Interviewer: What is the target, and where does the binder sit on it?

Designer: It is the J domain of the chaperone DnaJ from Acholeplasma laidlawii. The binder, a nanobody, covers a mostly helical surface that mixes charged and aromatic side chains. All structures and binding outcomes here are computational estimates, not measurements.

Interviewer: The target sequence is: DYYDVLGISKSASQDEIKKAYRSLAKKYHPDVSKEKDAETKFKEVQEAYDVLNDSNKKAQYDRFG

The starting nanobody is: QVQLQESGGGLVQAGGSLRLSCKASGIILSNYSVTWYRQAPGKERELVALISRAGMTDTVDSVKGRFTISRDNVQNTVYLEMNNLKPEDTAVYYCNAFTKLRGAEYWGQGTQVTVSS

Modelled complex:
């Protein structure tokens, strides 16, 4: 689930979502990590943020998964 | 059947420009993050640029300021505009469409870019 991807609670504030995203995106960035699993995690982190940082997409995700 | 088709590669002199295209059929690319990778002979494939489903972009430091990734949802196509090309950019370039939500990942066949000095 996208909350697990960002390592945050489903009740996380928008500030907590942004902070988690910035931290994980830096950690898994291709320039920082060269492991293959990091690339997949980087993509997953980006996808989670695309959904959770948009209020409409987040609401739809929370209802339907 | 899902297909990603890269095009636009070729031979170009150092300092030149190319625009690569990744056109999809069988999926709607705007539902995926799209990544350009490249692989030089004898080297591991490396991520070069990404565009997320929301249109956020990222590029690796070695190509930052020279390569731009973009998406045209009407054409179901993602582009990689490559400027100020260097011999070290020589590689086969692959596009990749990925989504965690559906557990789906697709690869193109690749297009050769050769930059002569």
């Amino acid at each position: 689930d996208y909350y697990d991807v960002l390592g945050i609670s489903k009740s996380a504030s928008q500030d907590e979502i942004k902070k988690a995203y910035r931290s994980l995106a830096k950690k898994y960035h291709p320039d920082v990590s060269k492991e293959k699993d990091a690339e997949t995690k980087f993509k997953e982190v980006q996808e989670a943020y695309d959904v959770l940082n948009d209020s409409n997409k987040k609401a739809q995700y929370d209802r339907f998964g | 059947q899902v297909q990603l088709q890269e095009s636009g590669g070729g031979l170009v002199q150092a300092g030149g420009s190319l625009r690569l295209s990744c056109k999809a059929s069988g999926i709607i690319l705007s539902n995926y993050s799209v990544t350009w990778y490249r692989q030089a002979p004898g080297k591991e494939r490396e991520l070069v640029a990404l565009i997320s489903r929301a249109g956020m972009t990222d590029t690796v430091d070695s190509v930052k300021g020279r390569f731009t990734i973009s998406r045209d949802n009407v054409q179901n196509t993602v582009y990689l505009e490559m400027n100020n090309l260097k011999p070290e950019d020589t590689a086969v370039y692959y596009c990749n469409a990925f989504t965690k939500l559906r557990g789906a990942e697709y690869w193109g066949q690749g297009t050769q870019v050769t930059v002569s000095s």

Numbering runs sequentially along each chain, without an antibody scheme. Each step alters the parent sequence, meaning the best binder so far. What happens with R53E and D58R in CDR2, plus L101V in CDR3?

Designer: Predicted binding is greatly reduced. In the parent, R53's backbone hydrogen-bonds to target D50, D58 bonds to target H29, and L101 rests against target Y2. Glutamate near D50 could be repelled, but the variant cannot be placed reliably, so the cause is uncertain.

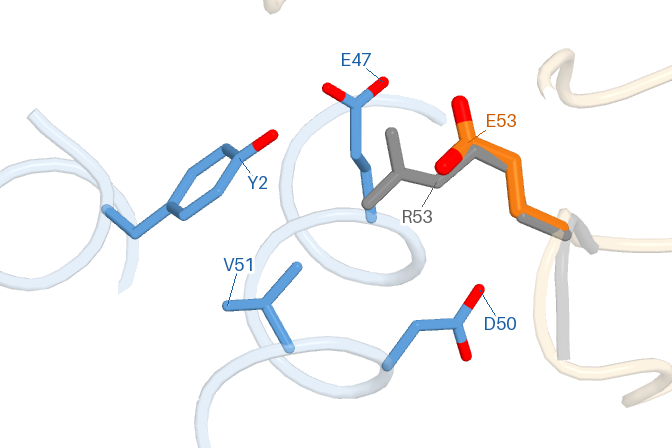
R53E is overlaid on the parent's pose, with the old side chain gray, the new one orange, and target Y2, E47, D50 and V51 blue. Only one of the repeated predictions is pictured each time, with dashes for its possible hydrogen bonds; the description keeps to bonds found in a majority of the models.

Interviewer: What about F98N alone, in CDR3?

Designer: The predicted effect is strongly negative. The F98 ring lies against target K43 and E44, whose side chains have nonpolar stems beneath their charged tips. Small, polar asparagine probably covers these poorly, though no dependable structure shows it.

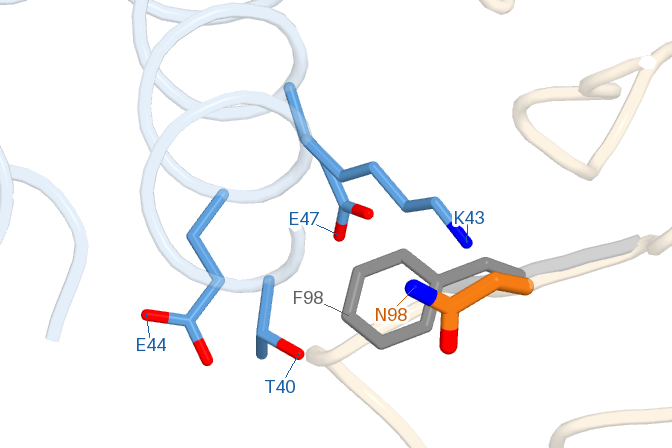
F98N is overlaid on the parent's pose beside target T40, K43, E44 and E47.

Interviewer: And the hydrophobic set F98I, T99I and L101F?

Designer: Predicted binding falls sharply, with no trustworthy pose. Besides removing the ring at 98 and enlarging residue 101, this step removes the T99 hydroxyl, which hydrogen-bonds to target E47. Any of these could matter.

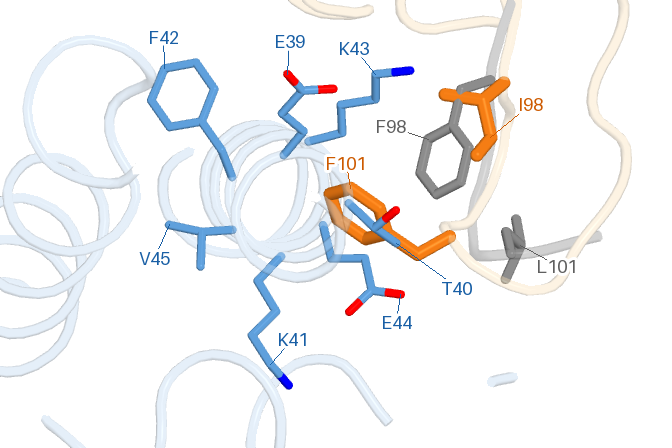
L101F and F98I are superimposed on the parent's pose, with target E39 through V45.

Interviewer: How does L101V fare by itself?

Designer: It greatly reduces predicted binding. L101 touches target Y2 and bonds through its backbone to target E47. The variant's placement is unresolved, but valine is shorter and branches closer to the backbone, so it may alter both reach and loop shape.

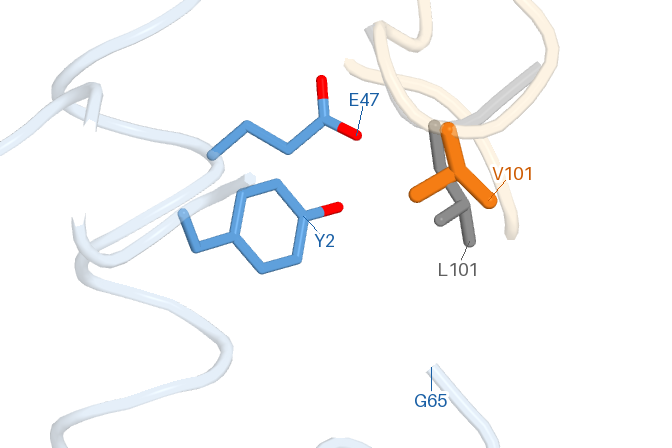
L101V is shown with target Y2, E47 and G65.

Interviewer: What does S33A do in CDR1?

Designer: Predicted binding is reduced. Serine only grazes target K43, and alanine has no consistent target contact. Losing the hydroxyl may leave this spot less well filled.

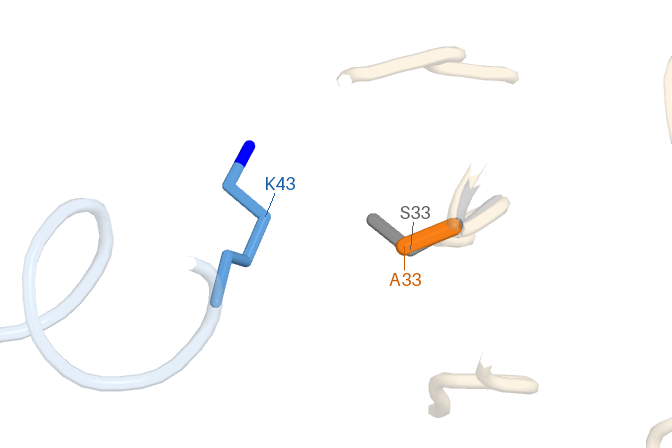
S33A appears beside target K43.

Interviewer: Suppose CDR3 takes F98D, T99H and L101H.

Designer: The predicted effect is large and negative, and no clear binding mode emerges. Aspartate would put a negative charge where the ring meets target E44, while the histidines replace residues contacting target E47 and Y2. Their shares cannot be separated.

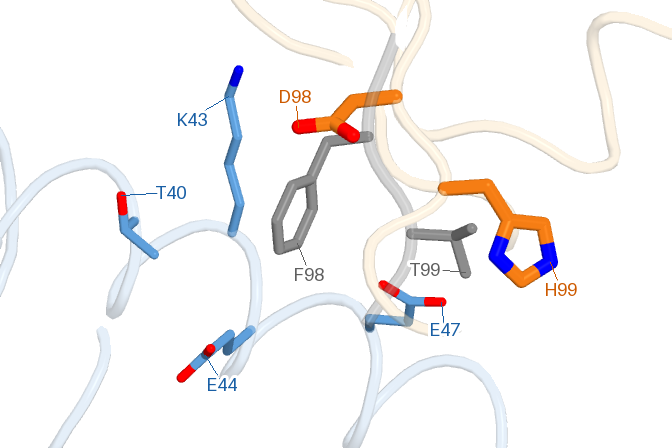
F98D and T99H are drawn with target T40, K43, E44 and E47.

Interviewer: What about L50I in CDR2, with N96S and L101S in CDR3?

Designer: Predicted binding drops steeply. In the parent, L50 sits against target F42, N96 hydrogen-bonds to target K43, and L101 meets target Y2. The serines may be too short and isoleucine a poorer fit, but there is no reliable pose to check.

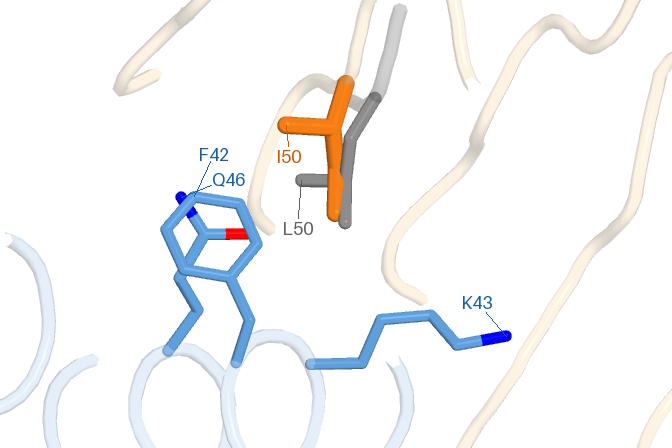
L50I is shown near target F42, K43 and Q46.

Interviewer: How does CDR2 respond to S52P, R53S and A54N?

Designer: The predicted effect is negative. All three parent residues hydrogen-bond to target D50, S52 through its hydroxyl and the others through the backbone. The new S53 and N54 still bond to it, but proline has no hydrogen to donate and merely brushes target Q46. The binder's M56 also loses its packing against target Y21 and Y49, which suggests the loop shifts as a whole.

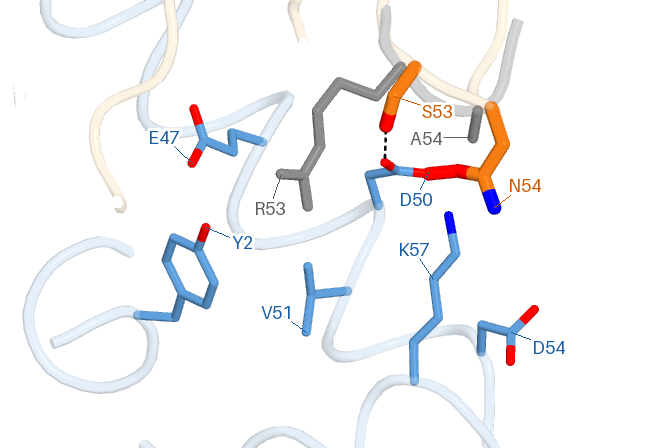
A54N and R53S are shown with target residues including E47, D50, D54 and K57.

Interviewer: And F98L alone?

Designer: That strongly reduces predicted binding and leaves the placement uncertain. Leucine is nonpolar, so hydrophobicity alone seems insufficient over target K43 and E44. Together with F98N, this suggests that the size and flat shape of phenylalanine matter.

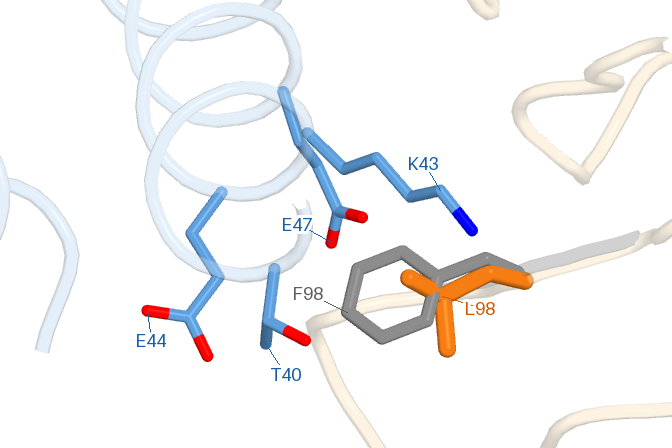
F98L is laid over the parent's pose, with target T40, K43, E44 and E47.

Interviewer: What does S33V do in CDR1?

Designer: Predicted binding is improved, and this variant becomes the parent sequence. Where serine only skims target K43, valine settles against both K43 and E47. Elsewhere, R53 gains packing against target D50, while D58 loses its packing against target H29 but keeps the hydrogen bond. Since alanine goes the other way, the likely explanation is that valine's two methyl groups fill space beside the stems of those charged residues.

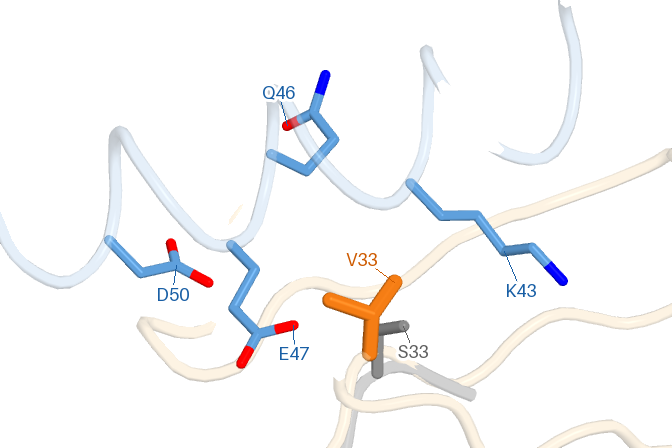
S33V appears with target K43, Q46, E47 and D50.

Interviewer: From that parent, what follows from V33A, with K100L and E105W in CDR3?

Designer: Predicted binding is greatly reduced. Alanine gives up valine's bulk against target K43 and E47. The other replacements remove the charges behind two salt bridges, from K100 to target E44 and from E105 to target K43. With no credible model of this complex, the loss cannot be assigned to any one of them.

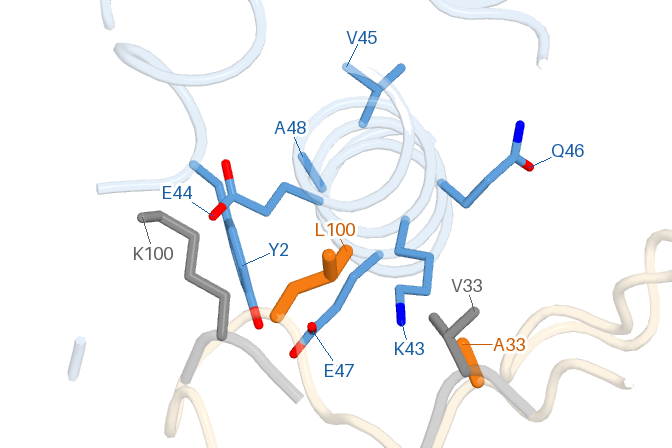
K100L and V33A are superimposed on the parent's pose, with target Y2 and K43 through A48.

Interviewer: And V33F together with K100S and L101M?

Designer: The predicted effect is strongly negative. Phenylalanine may be too large for the space V33 occupies, and serine cannot match K100's reach to target V5 and E44. Methionine could in principle keep the backbone bond from residue 101 to target E47. The variant finds no settled position, so these remain inferences.

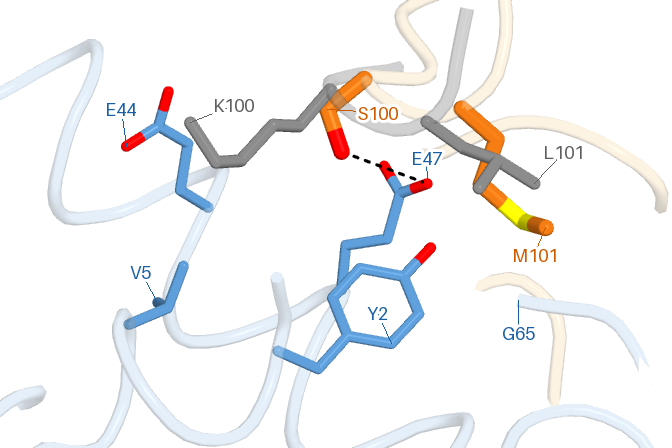
K100S and L101M are drawn with target Y2, V5, E44, E47 and G65.

Interviewer: What about T99S alone?

Designer: It reduces predicted binding. Serine keeps the hydrogen bond to target E47, and L101 even regains a contact with target Y2 that the current parent lacks, so the contacts do not explain the result. Threonine's methyl group may help hold the loop or the hydroxyl in position.

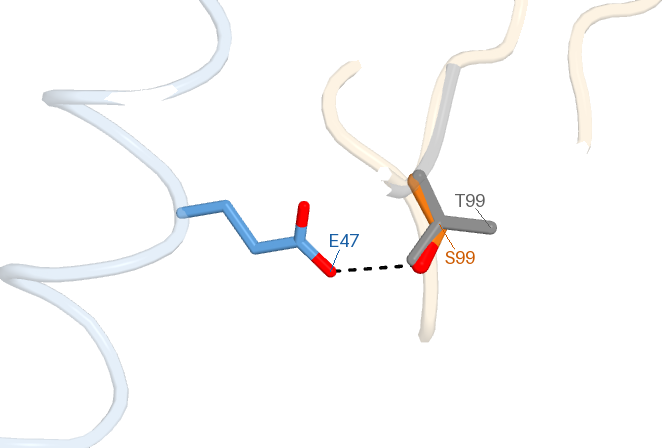
T99S is shown beside target E47.

Interviewer: How do L50A, D58S and F98H fare together?

Designer: Predicted binding falls a long way. In this parent, L50 lies against target F42 and Q46, D58 bonds to target H29 and touches F42, and F98 covers target T40, K43 and E44. Two shorter side chains would likely leave F42 less covered, and histidine offers a smaller, more polar ring. The modelled arrangement is too uncertain to say which matters most.

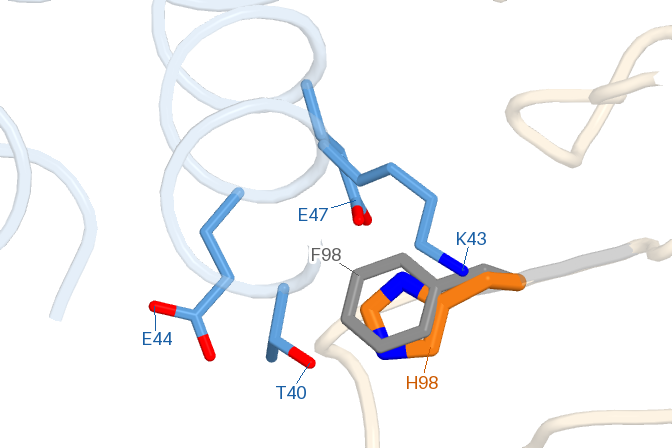
F98H is overlaid on the parent's pose near target T40, K43, E44 and E47.

Interviewer: What does K100L do by itself?

Designer: Predicted binding is essentially unchanged, so the parent sequence keeps its lysine. Leucine loses the salt bridge to target E44 and the contact with target V5, but it still leans on E44, reaches target Y2 and retains the backbone bond to target E47. Either the new packing offsets the loss, or the salt bridge contributes little.

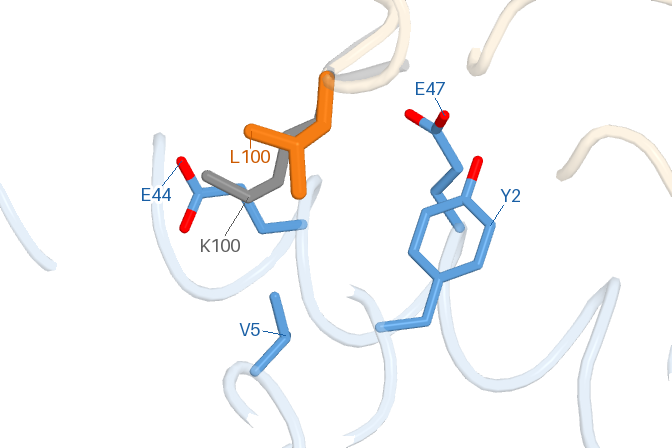
K100L appears with target Y2, V5, E44 and E47.

Interviewer: Suppose K100L comes with R53A and E105D.

Designer: The predicted effect is positive, and all three replacements enter the parent sequence. A53 keeps the backbone bond to target D50, without arginine's packing against target E47 and D50. L100 again meets target Y2 and E44. The shorter D105 only grazes target K43, where glutamate forms a salt bridge. Because K100L alone is neutral, the gain presumably involves R53A, E105D or the combination, but the contacts give no clear reason for it.

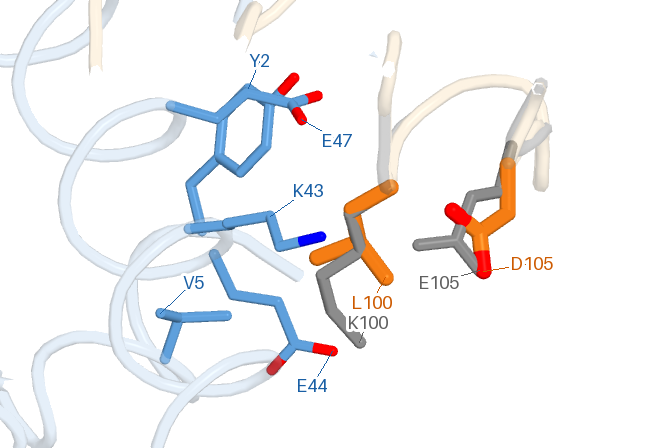
K100L and E105D are shown with target Y2, V5, K43, E44 and E47.

Interviewer: What about S52H in CDR2?

Designer: Predicted binding is greatly reduced. Histidine still hydrogen-bonds to target D50 and adds packing against target Q46. However, A53 loses its backbone bond to D50, and A54 no longer rests against that residue. The larger side chain seems to keep its own contact at the expense of its neighbours.

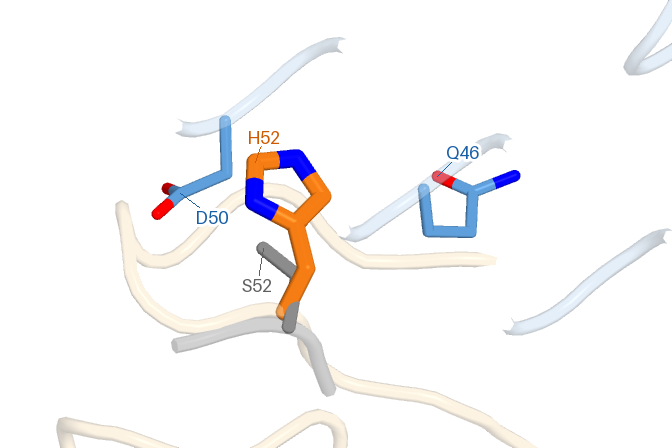
S52H is drawn beside target Q46 and D50.

Interviewer: And the aromatic set A53Y, A54F and F98W?

Designer: The predicted effect is large and negative. Y53 keeps the backbone bond to target D50 and lies against target D50 and V51. F54 extends to target D54 and K57 but loses alanine's backbone bond to D50. W98 still covers target K43 and E44, trading T40 for E47. The added bulk may disturb the fit, or the missing hydrogen bond may be costly, though this step isolates neither.

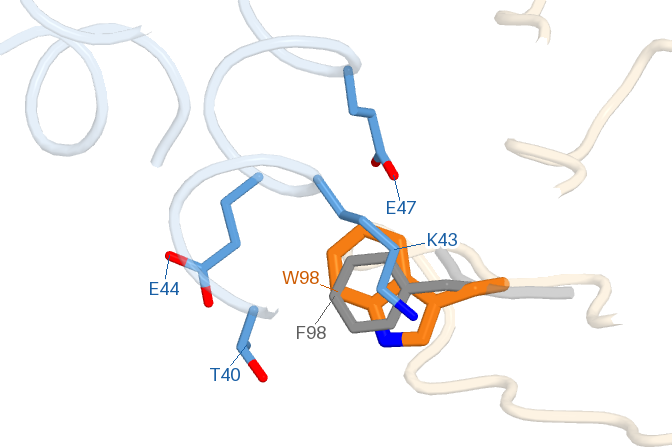
F98W appears with target T40, K43, E44 and E47.

Interviewer: How does I28L fare in CDR1?

Designer: Predicted binding stays about the same, and the replacement is not carried forward. Neither isoleucine nor leucine makes a lasting contact with the target here, which fits a neutral exchange between similar side chains.

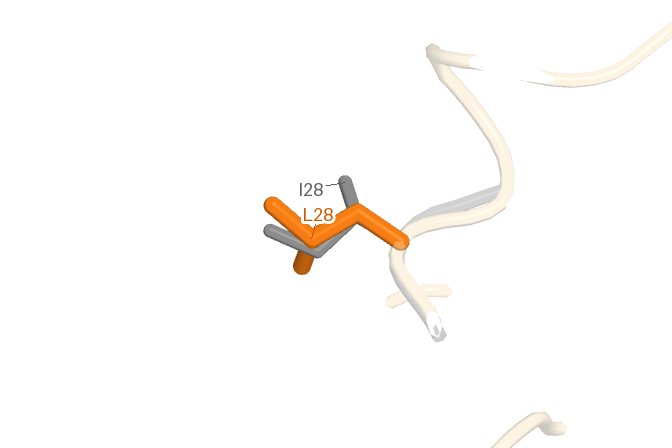
I28L is shown with no target residue near enough to draw.

Interviewer: Which design is best overall?

Designer: The one carrying S33V, R53A, K100L and E105D. Its predicted binding is greatly improved over the start, and its interface is modelled with confidence. Its sequence is: QVQLQESGGGLVQAGGSLRLSCKASGIILSNYVVTWYRQAPGKERELVALISAAGMTDTVDSVKGRFTISRDNVQNTVYLEMNNLKPEDTAVYYCNAFTLLRGADYWGQGTQVTVSS

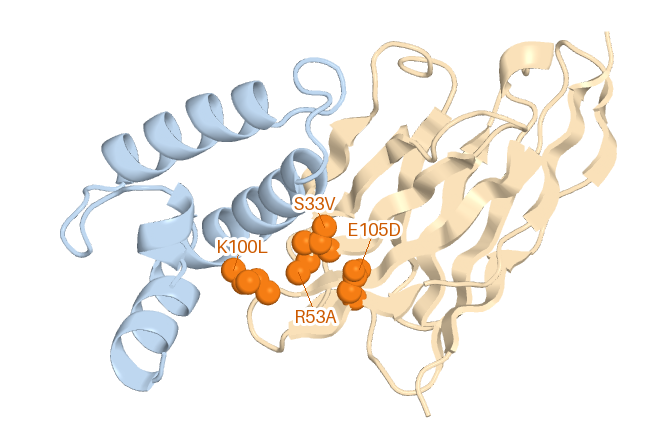
The whole final complex has the target pale blue and the binder pale orange, with side chains that differ from the start as orange spheres.

Interviewer: What does this target want from a binder?

Designer: The predictions favor closely fitted nonpolar side chains over the stems of target K43, E44 and E47. That means phenylalanine at binder position 98, where every variant with another residue fares much worse, and valine rather than serine or alanine at 33. Target E47 also takes hydrogen bonds from T99 and the backbone at 100 and 101. Threonine is favored at 99 and leucine at 101, while 100 accepts lysine or leucine.

Around target D50, they favor a compact CDR2, with serine at 52 and alanines at 53 and 54 supplying a hydroxyl and backbone hydrogen bonds. The binder's L50 and D58 cover target F42, D58 bonds to target H29, and N96 to target K43, though none is tested alone. The unaltered framework contributes too, with Y37 bonding to target E39 and K43, and L47, V60 and D61 meeting the target loop at P30 and D31.

The predictions argue against a bulky residue at 52, against combinations that crowd the interface with large rings, and against assuming that a similar side chain is safe in CDR3. On this charged surface, they appear to reward fit and well-placed hydrogen bonds more than the salt bridges from binder positions 100 and 105.